A tyrosine on one of the target's helices is the landmark of this site, with several aromatic side chains of the starting binder gathered around it. The target is a RES domain-containing protein from Kutzneria, possibly a single domain of it, and the binder is a 113-residue nanobody. Every structure and binding effect here comes from computation, not from measurement in a laboratory.

Target sequence: MRVRCVRAARVVDGVALEDSPWIRIGAEYVVISLMMDSNRRAMLQVVDEARPDPGWFDAEMFETTSTRIPPNWSARVRGTGVIEFAPARWLDDGFWERFYDDERVAVAVFREDLEVILSDSAFVDPHQGTGIEAPSG

Starting nanobody: QVQLQESGGGLVQAGGSLRLSCAASGNYFISFDLGWYRQAPGKEREFVAAIFFFDFTYYADSVKGRFTISRDNAKNTVYLQMNSLKPEDTAVYYCASMPIRYWGQGTQVTVSS

Predicted complex (target, then binder):
């Protein structure tokens, strides 16, 4: 799933993100996780393919440019009706706590599952699954 | 770049409570995605807690049930309520943006035995 930034301010707080190294209007990002609450607020976890450090942003900052769902996503309902879509290993209890603590195994799992998403997002045709690479860049 | 300012540290007896605050200074960054880290003398900086959009939270095992992270959206401020404090909680506590960890200057928490 790919999105383009069309607004560089969080809708919730109106804070401009132009000073952020993360998000630029007109830039395209890869969606690696999605979260929705019961109030129909959605957050996208995105990476820049050149700099795969993940960040969470309001879905209203973006327009969808590719609707393809990452092949390693699973879904979970949490607590009071929060819905998550992410790689299954990222949904395991304690995963994000270990990742934020820079635990080497958790970081390696994150990078491994991220690579699956990034490699899939480069392909145009889902039917073949063979050998068509995006141009380098 | 992003400047985060911690406050609320101090000296407290074991079993006591403190509340830490984190706010962006200079109107450069409003955090919905903030974490708390701590560094005790002679130890590596370790994760304590984080809060994300939708108020969903993560806690280190060592603080679960004792610490609560919360957010006041009107003030663009994140709080760490620390209850049942132990001498092992003595550290400099840092606020950090997530996932790119821009750090605050830290606030000292000292828990006397």

Numbering runs sequentially along each chain rather than by an antibody scheme. Each step mutates the template, meaning the best design so far, and is compared with it. The binding loops are CDR1, CDR2 and CDR3, and the landmark is target Tyr100.

We begin in CDR2 with Phe56→Asp and Tyr58→Glu. Phe56 rests on target Arg78, and Tyr58 on target Trp96, Glu97 and Tyr100. The pair may render the binder less potent in the model, so the template stays. The binder docks differently, with Asp56 forming a salt bridge to target Arg41 and Glu58 finding no steady partner. One ion pair apparently cannot replace the packing of two rings.

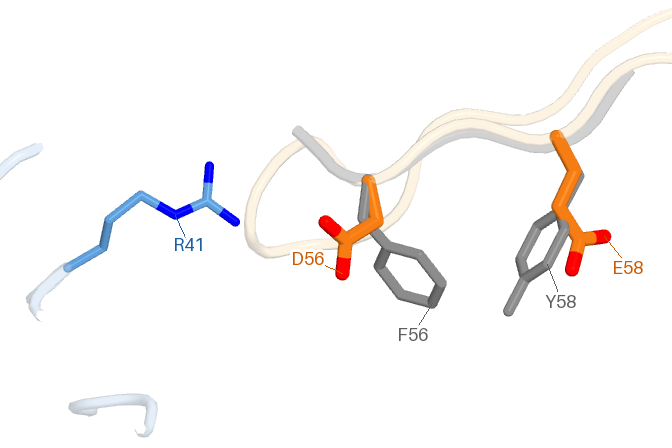
Phe56→Asp and Tyr58→Glu near target Arg41, with the old binder laid onto the new pose; old side chains are gray, new ones orange and target residues blue. Each close-up shows one of several predicted models, with close polar atoms joined by dashes; the description keeps to bonds found in a majority of the models.

Next come Phe54→His in CDR2 and Pro99→Ile in CDR3. Phe54 lies against target Met35, Asp37, Arg41 and Met43, and Pro99 against target Trp22, Pro54 and Gly55. This variant is predicted to bind far less avidly, and no reliable complex emerges. A more polar ring or the loss of proline's rigidity could be responsible.

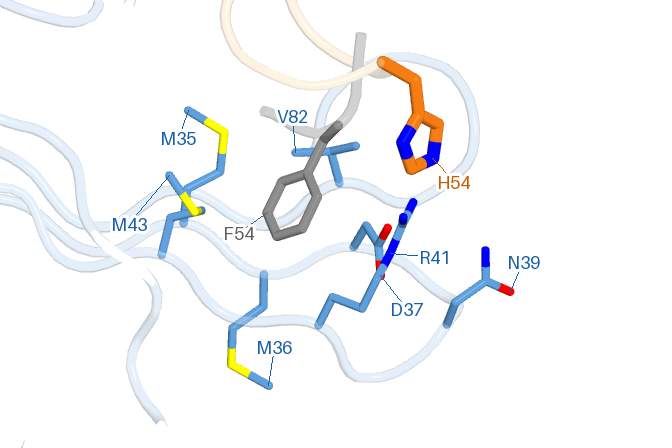
Phe54→His near target Met35, Asp37, Arg41 and Met43, with the variant laid onto the earlier pose.

Phe53→Tyr and Phe56→Tyr add hydroxyls to rings that touch target Met43 and Arg78, respectively. Put simply, the binder is expected to stick much as before, and the template is unchanged. In a shifted pose, Tyr53 meets target Arg10 and Met43, while Tyr56 meets target Met35, Asp37 and Met43. Keeping both rings probably preserves comparable packing.

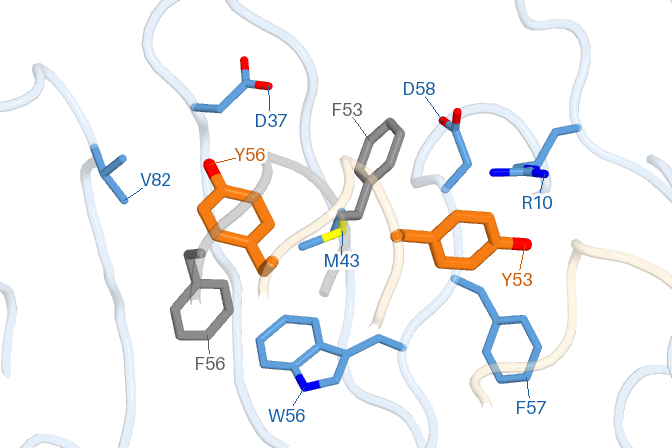
Phe53→Tyr and Phe56→Tyr with target Arg10, Asp37 and Met43.

Phe54→Ser and Tyr58→Ile replace the rings lying on the target's Met35–Met43 patch and its Trp96–Tyr100 helix. By prediction, the variant probably binds far less strongly. It cannot be placed with confidence. Both replacements are smaller and may leave surface uncovered, but their effects cannot be separated.

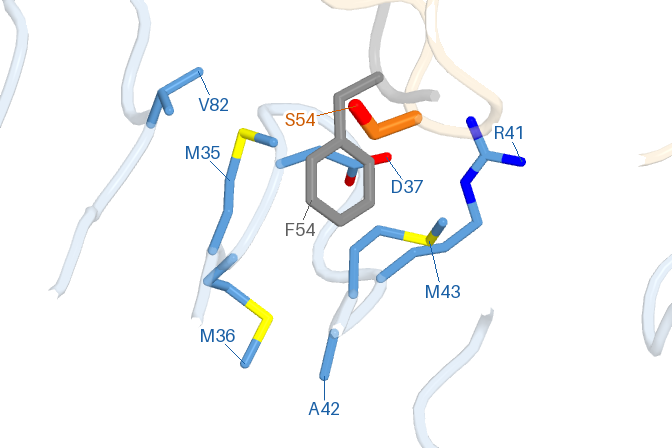
Phe54→Ser with target Met35, Asp37, Arg41 and Met43.

Ser31→Ala changes a CDR1 residue with no steady contact, while Phe56→Asp replaces the ring on target Arg78. So, variant versus template: the variant's computed binding is far weaker. No dependable pose appears. Suspicion falls on position 56, since only that residue had a contact to lose.

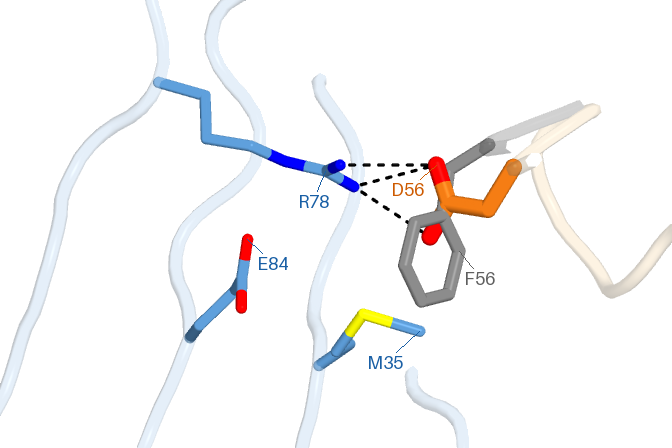
Phe56→Asp with target Met35, Arg78 and Glu84.

Now take Phe52→Ser with Tyr58→Trp. In CDR2, Phe52 touches target Trp56 and Tyr100, and Tyr58 lies along the target helix. These mutations may render the binder far less potent, as modelled. The docking is uncertain, so a gap at 52 and crowding at 58 both remain possible explanations.

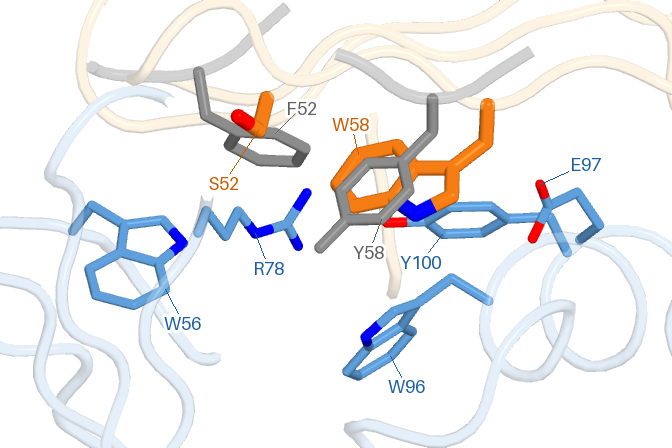
Phe52→Ser and Tyr58→Trp with target Trp56, Trp96, Glu97 and Tyr100.

Tyr58→Arg alone puts a positive charge in place of the ring on target Trp96, Glu97 and Tyr100. The variant is expected to bind far less avidly. Despite the nearby glutamate, no convincing complex forms. This spot seems to suit tyrosine's flat shape better than a flexible, charged chain.

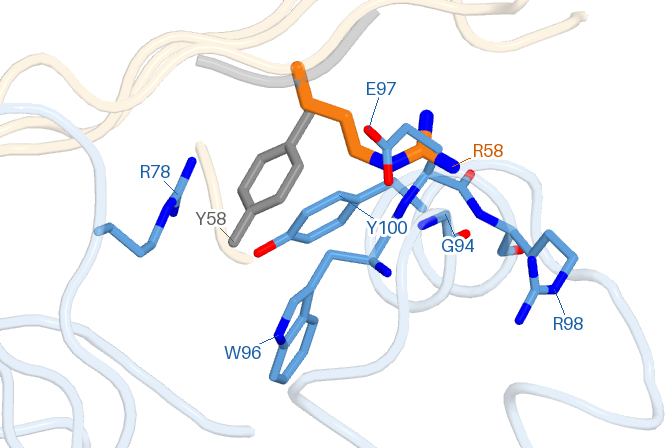
Tyr58→Arg near target Trp96, Glu97 and Tyr100, with the variant laid onto the earlier pose.

Phe56→Asp now appears by itself, again replacing the ring on target Arg78. Put simply, it makes the modelled binder stick far less tightly. The pose is unreliable, and this mutation suffices to explain the loss seen alongside Ser31→Ala. A neighboring arginine does not guarantee a useful salt bridge, and may serve here as a packing surface. Why adding Glu58 softened the loss is unclear, though that variant docked differently.

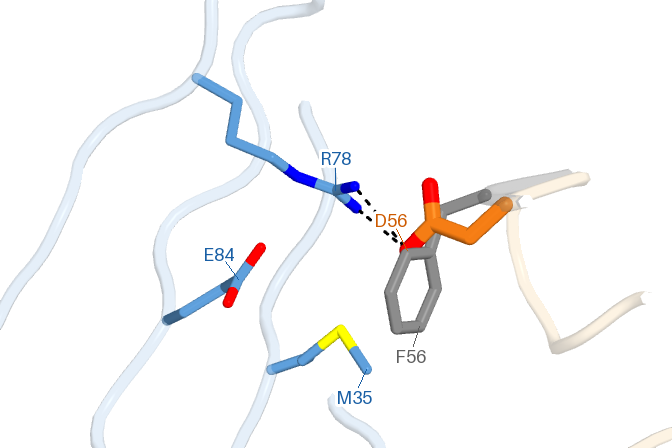
Phe56→Asp with target Met35, Arg78 and Glu84 shown nearby.

In CDR3, Met98→Phe changes a side chain that leans on target Tyr100. The prediction is that this variant probably binds more strongly, and it becomes the template. Phe98 keeps the same partner while the pose shifts. A rigid ring plausibly fits against the tyrosine better than flexible methionine does. From here, the old contacts are those of the updated template.

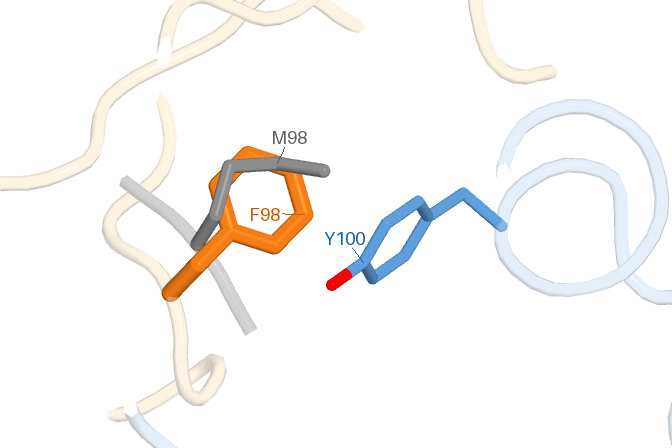
Met98→Phe beside target Tyr100.

Ile100→Ala trims a CDR3 residue that currently has no steady contact. So, variant versus template: predicted binding is about the same, and the mutation is not kept. Ala100 touches target Trp22, while binder Tyr28 loses target Ser20 and Pro21. Isoleucine's bulk appears dispensable.

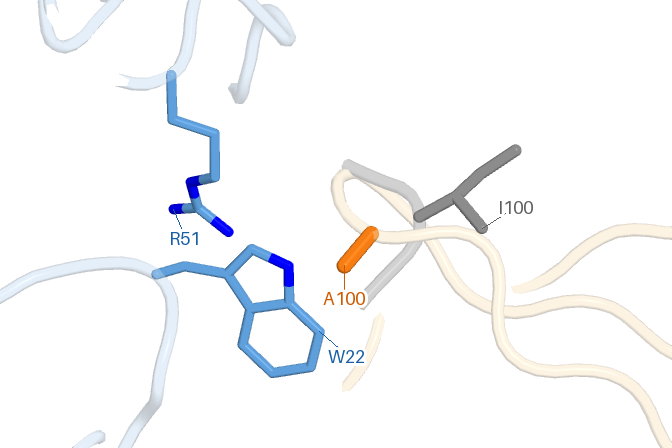
Ile100→Ala with target Trp22 and Arg51.

Phe32→Tyr alters a CDR1 ring that also lacks a steady partner. It may leave the binder about equally potent in the model, so the template stays. Tyr32 reaches target Met43, but binder Tyr28 and Ser97 lose packing on the target's Ser20–Trp22 loop. Gain and loss perhaps cancel.

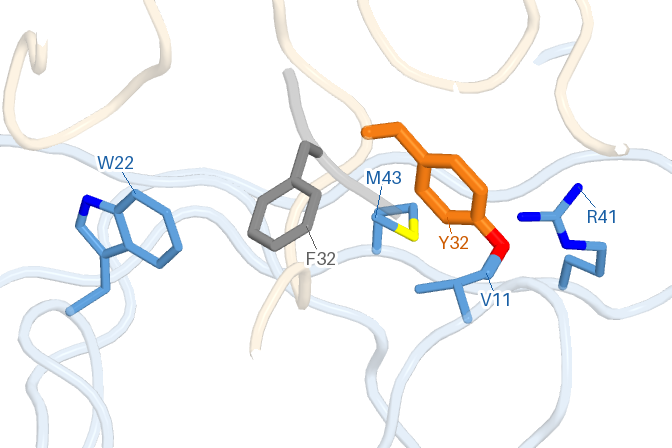
Phe32→Tyr with target Val11, Trp22, Arg41 and Met43.

Phe52→Met replaces the ring on target Trp56 and Tyr100, and Ile100→Ala again shortens a residue without steady contacts. The variant is expected to bind about as well as the template and is not adopted. Met52 only grazes target Tyr100, Ala100 has no steady partner, and binder Phe54 gains target Met35. A sizeable nonpolar chain seems adequate at 52, even without a ring.

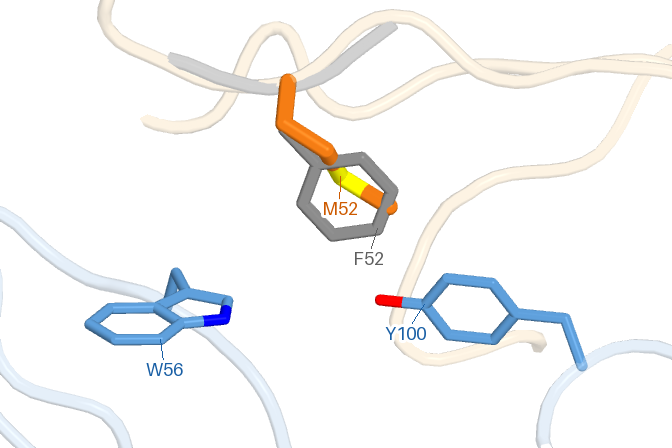
Phe52→Met with target Trp56 and Tyr100.

Consider Tyr58→Asp with Arg101→Lys. Tyr58 now packs on target Trp96 and Glu97, and Arg101 in CDR3 forms a salt bridge with target Asp53. Put simply, the pair is predicted to make the binder stick far less tightly. No trustworthy pose results. Losing Tyr58 fits the earlier pattern, although lysine's share is unknown.

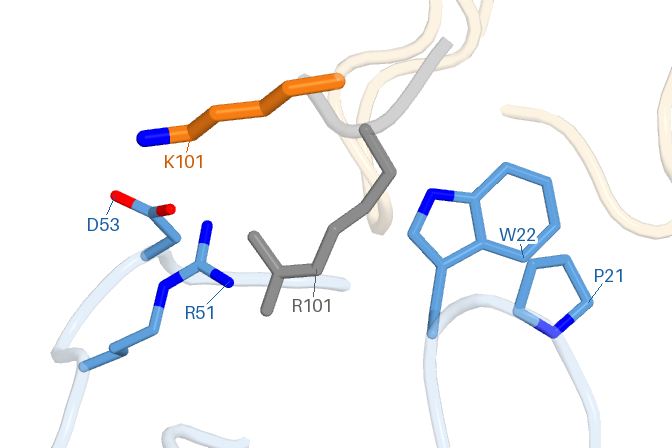
Arg101→Lys near target Pro21, Trp22, Arg51 and Asp53, with the variant laid onto the earlier pose.

Pro99→Val opens a ring nestled among target Trp22, Asp53, Gly55 and Phe57. The variant probably binds less strongly, according to the model, and is set aside. Val99 retains only Gly55, and binder Ser97 loses its packing on target Trp22. New contacts from binder Phe29 and Phe54 apparently do not compensate, so nonpolar character alone seems insufficient at 99.

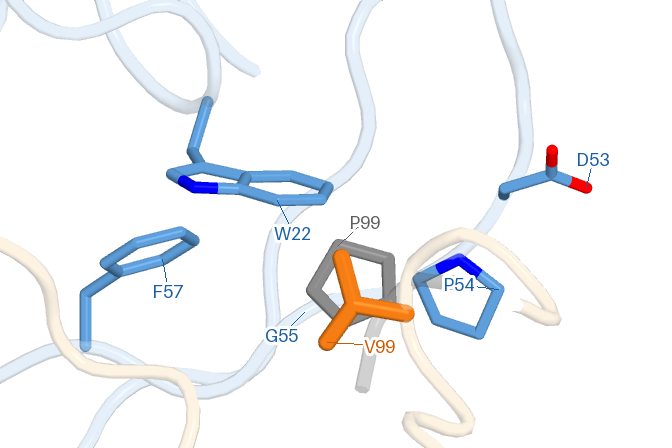
Pro99→Val with target Trp22, Asp53, Gly55 and Phe57.

Pro99→Gly removes the side chain from that same niche. So, variant versus template: the variant is computed to bind more weakly, and proline stays. The pose shifts, Gly99 merely brushes target Asp53, Pro54 and Gly55, and binder Tyr28, Phe52 and Ser97 each lose a contact. Proline likely both fills the niche and holds CDR3 in shape.

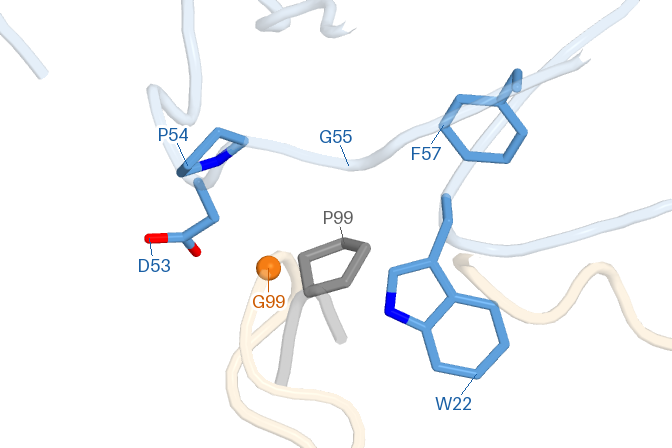
Pro99→Gly with target Trp22, Asp53, Pro54 and Gly55.

Back in CDR2, we pair Phe52→Met with Phe53→Pro. Phe52 touches target Trp56 and Tyr100, and Phe53 now touches target Met35, Met43 and Trp56. Together they may render the binder more potent, by prediction, and both enter the template. Met52 packs on target Trp96 and Tyr100, and Pro53 on target Met43 and Trp56. Binder Asn27, Phe29 and Ser31 gain hydrogen bonds to target Glu18, Ser20 and Trp56, respectively, suggesting that CDR1 settles more closely. Met52 brought no gain alongside Ala100, which hints at a role for proline, but Pro53 is never tested alone.

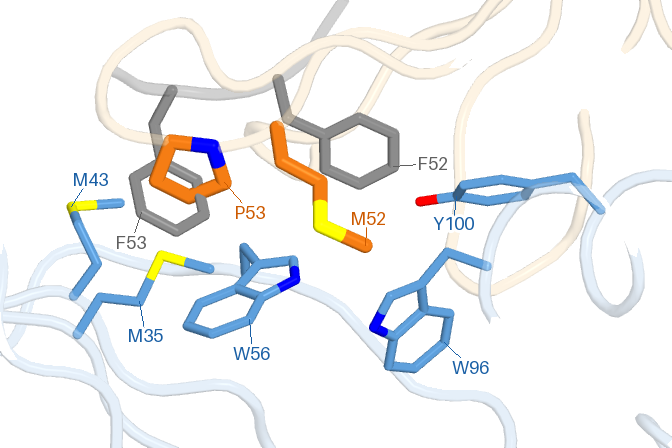
Phe52→Met and Phe53→Pro with target Met43, Trp56, Trp96 and Tyr100.

In CDR1 come Phe32→Trp and Asp33→Ala. Phe32 by now packs on target Met43 and Trp56 and makes a backbone hydrogen bond with the latter. Asp33 touches target Trp56 and hydrogen-bonds to target Tyr100. The variant is predicted to bind more avidly and becomes the template. Trp32 keeps the old contacts, adds target Val11, Phe57 and Asp58, and hydrogen-bonds to that aspartate. Ala33 still touches target Trp56, and binder Phe29 trades packing for a backbone hydrogen bond with target Val11. The larger ring may cover more surface, and alanine may avoid burying a charge, so the credit belongs to the pair.

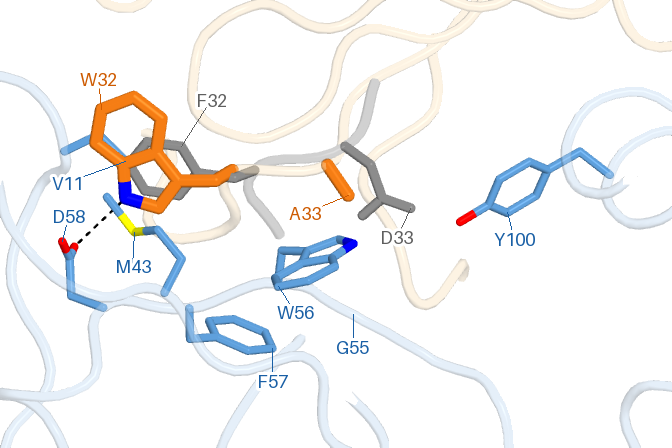
Phe32→Trp and Asp33→Ala with target Val11, Met43, Trp56, Phe57 and Asp58.

Tyr28→Thr changes a CDR1 ring lying on target Arg10 and Leu17. With it comes Ser97→Arg, at a CDR3 residue that packs on and hydrogen-bonds to target Trp22. Put simply, the binder is expected to stick far less tightly, and neither mutation is kept. Both new residues touch target Trp22, but the serine's hydrogen bonds disappear, binder Trp32 loses target Asp58, and binder Arg101 loses target Arg51. Arginine's bulk or the missing ring could each unsettle the fit.

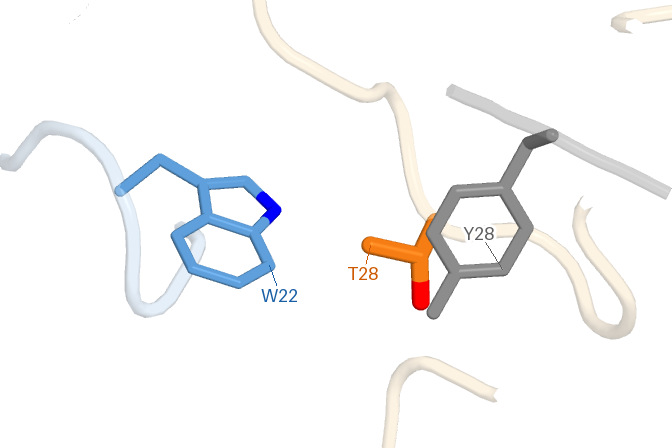
Tyr28→Thr near target Trp22, with the old binder laid onto the new pose.

The best design carries Phe32→Trp, Asp33→Ala, Phe52→Met, Phe53→Pro and Met98→Phe. Its predicted binding is far better than the starting nanobody's, and its interface is modelled with confidence.

Final nanobody: QVQLQESGGGLVQAGGSLRLSCAASGNYFISWALGWYRQAPGKEREFVAAIMPFDFTYYADSVKGRFTISRDNAKNTVYLQMNSLKPEDTAVYYCASFPIRYWGQGTQVTVSS

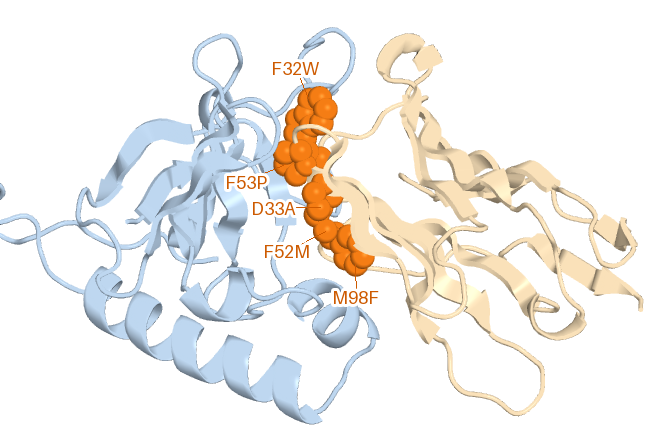
The whole final complex, with the target pale blue, the binder pale orange and side chains that differ from the start as orange spheres.

What does this target want? The predictions favor broad, largely aromatic packing. Around target Tyr100, they favor phenylalanine at binder position 98, alongside framework Tyr37 and Phe47, with binder Tyr58 on the neighboring Trp96 and Glu97 of the target. On the target strands bearing Met35, Met43 and Trp56, the preferred binder has Phe54, an aromatic ring at 56, and two pairings: Met52 with Pro53, and Trp32 with Ala33. Near target Trp22, it keeps rigid Pro99, while binder position 100 tolerates alanine. Binder Tyr28, Ser97 and Arg101 are worth retaining, although, like Phe54, they are only ever changed in pairs.

The predictions disfavor charged replacements at binder positions 56 and 58, even beside an opposite charge on the target, and the loss of proline at 99.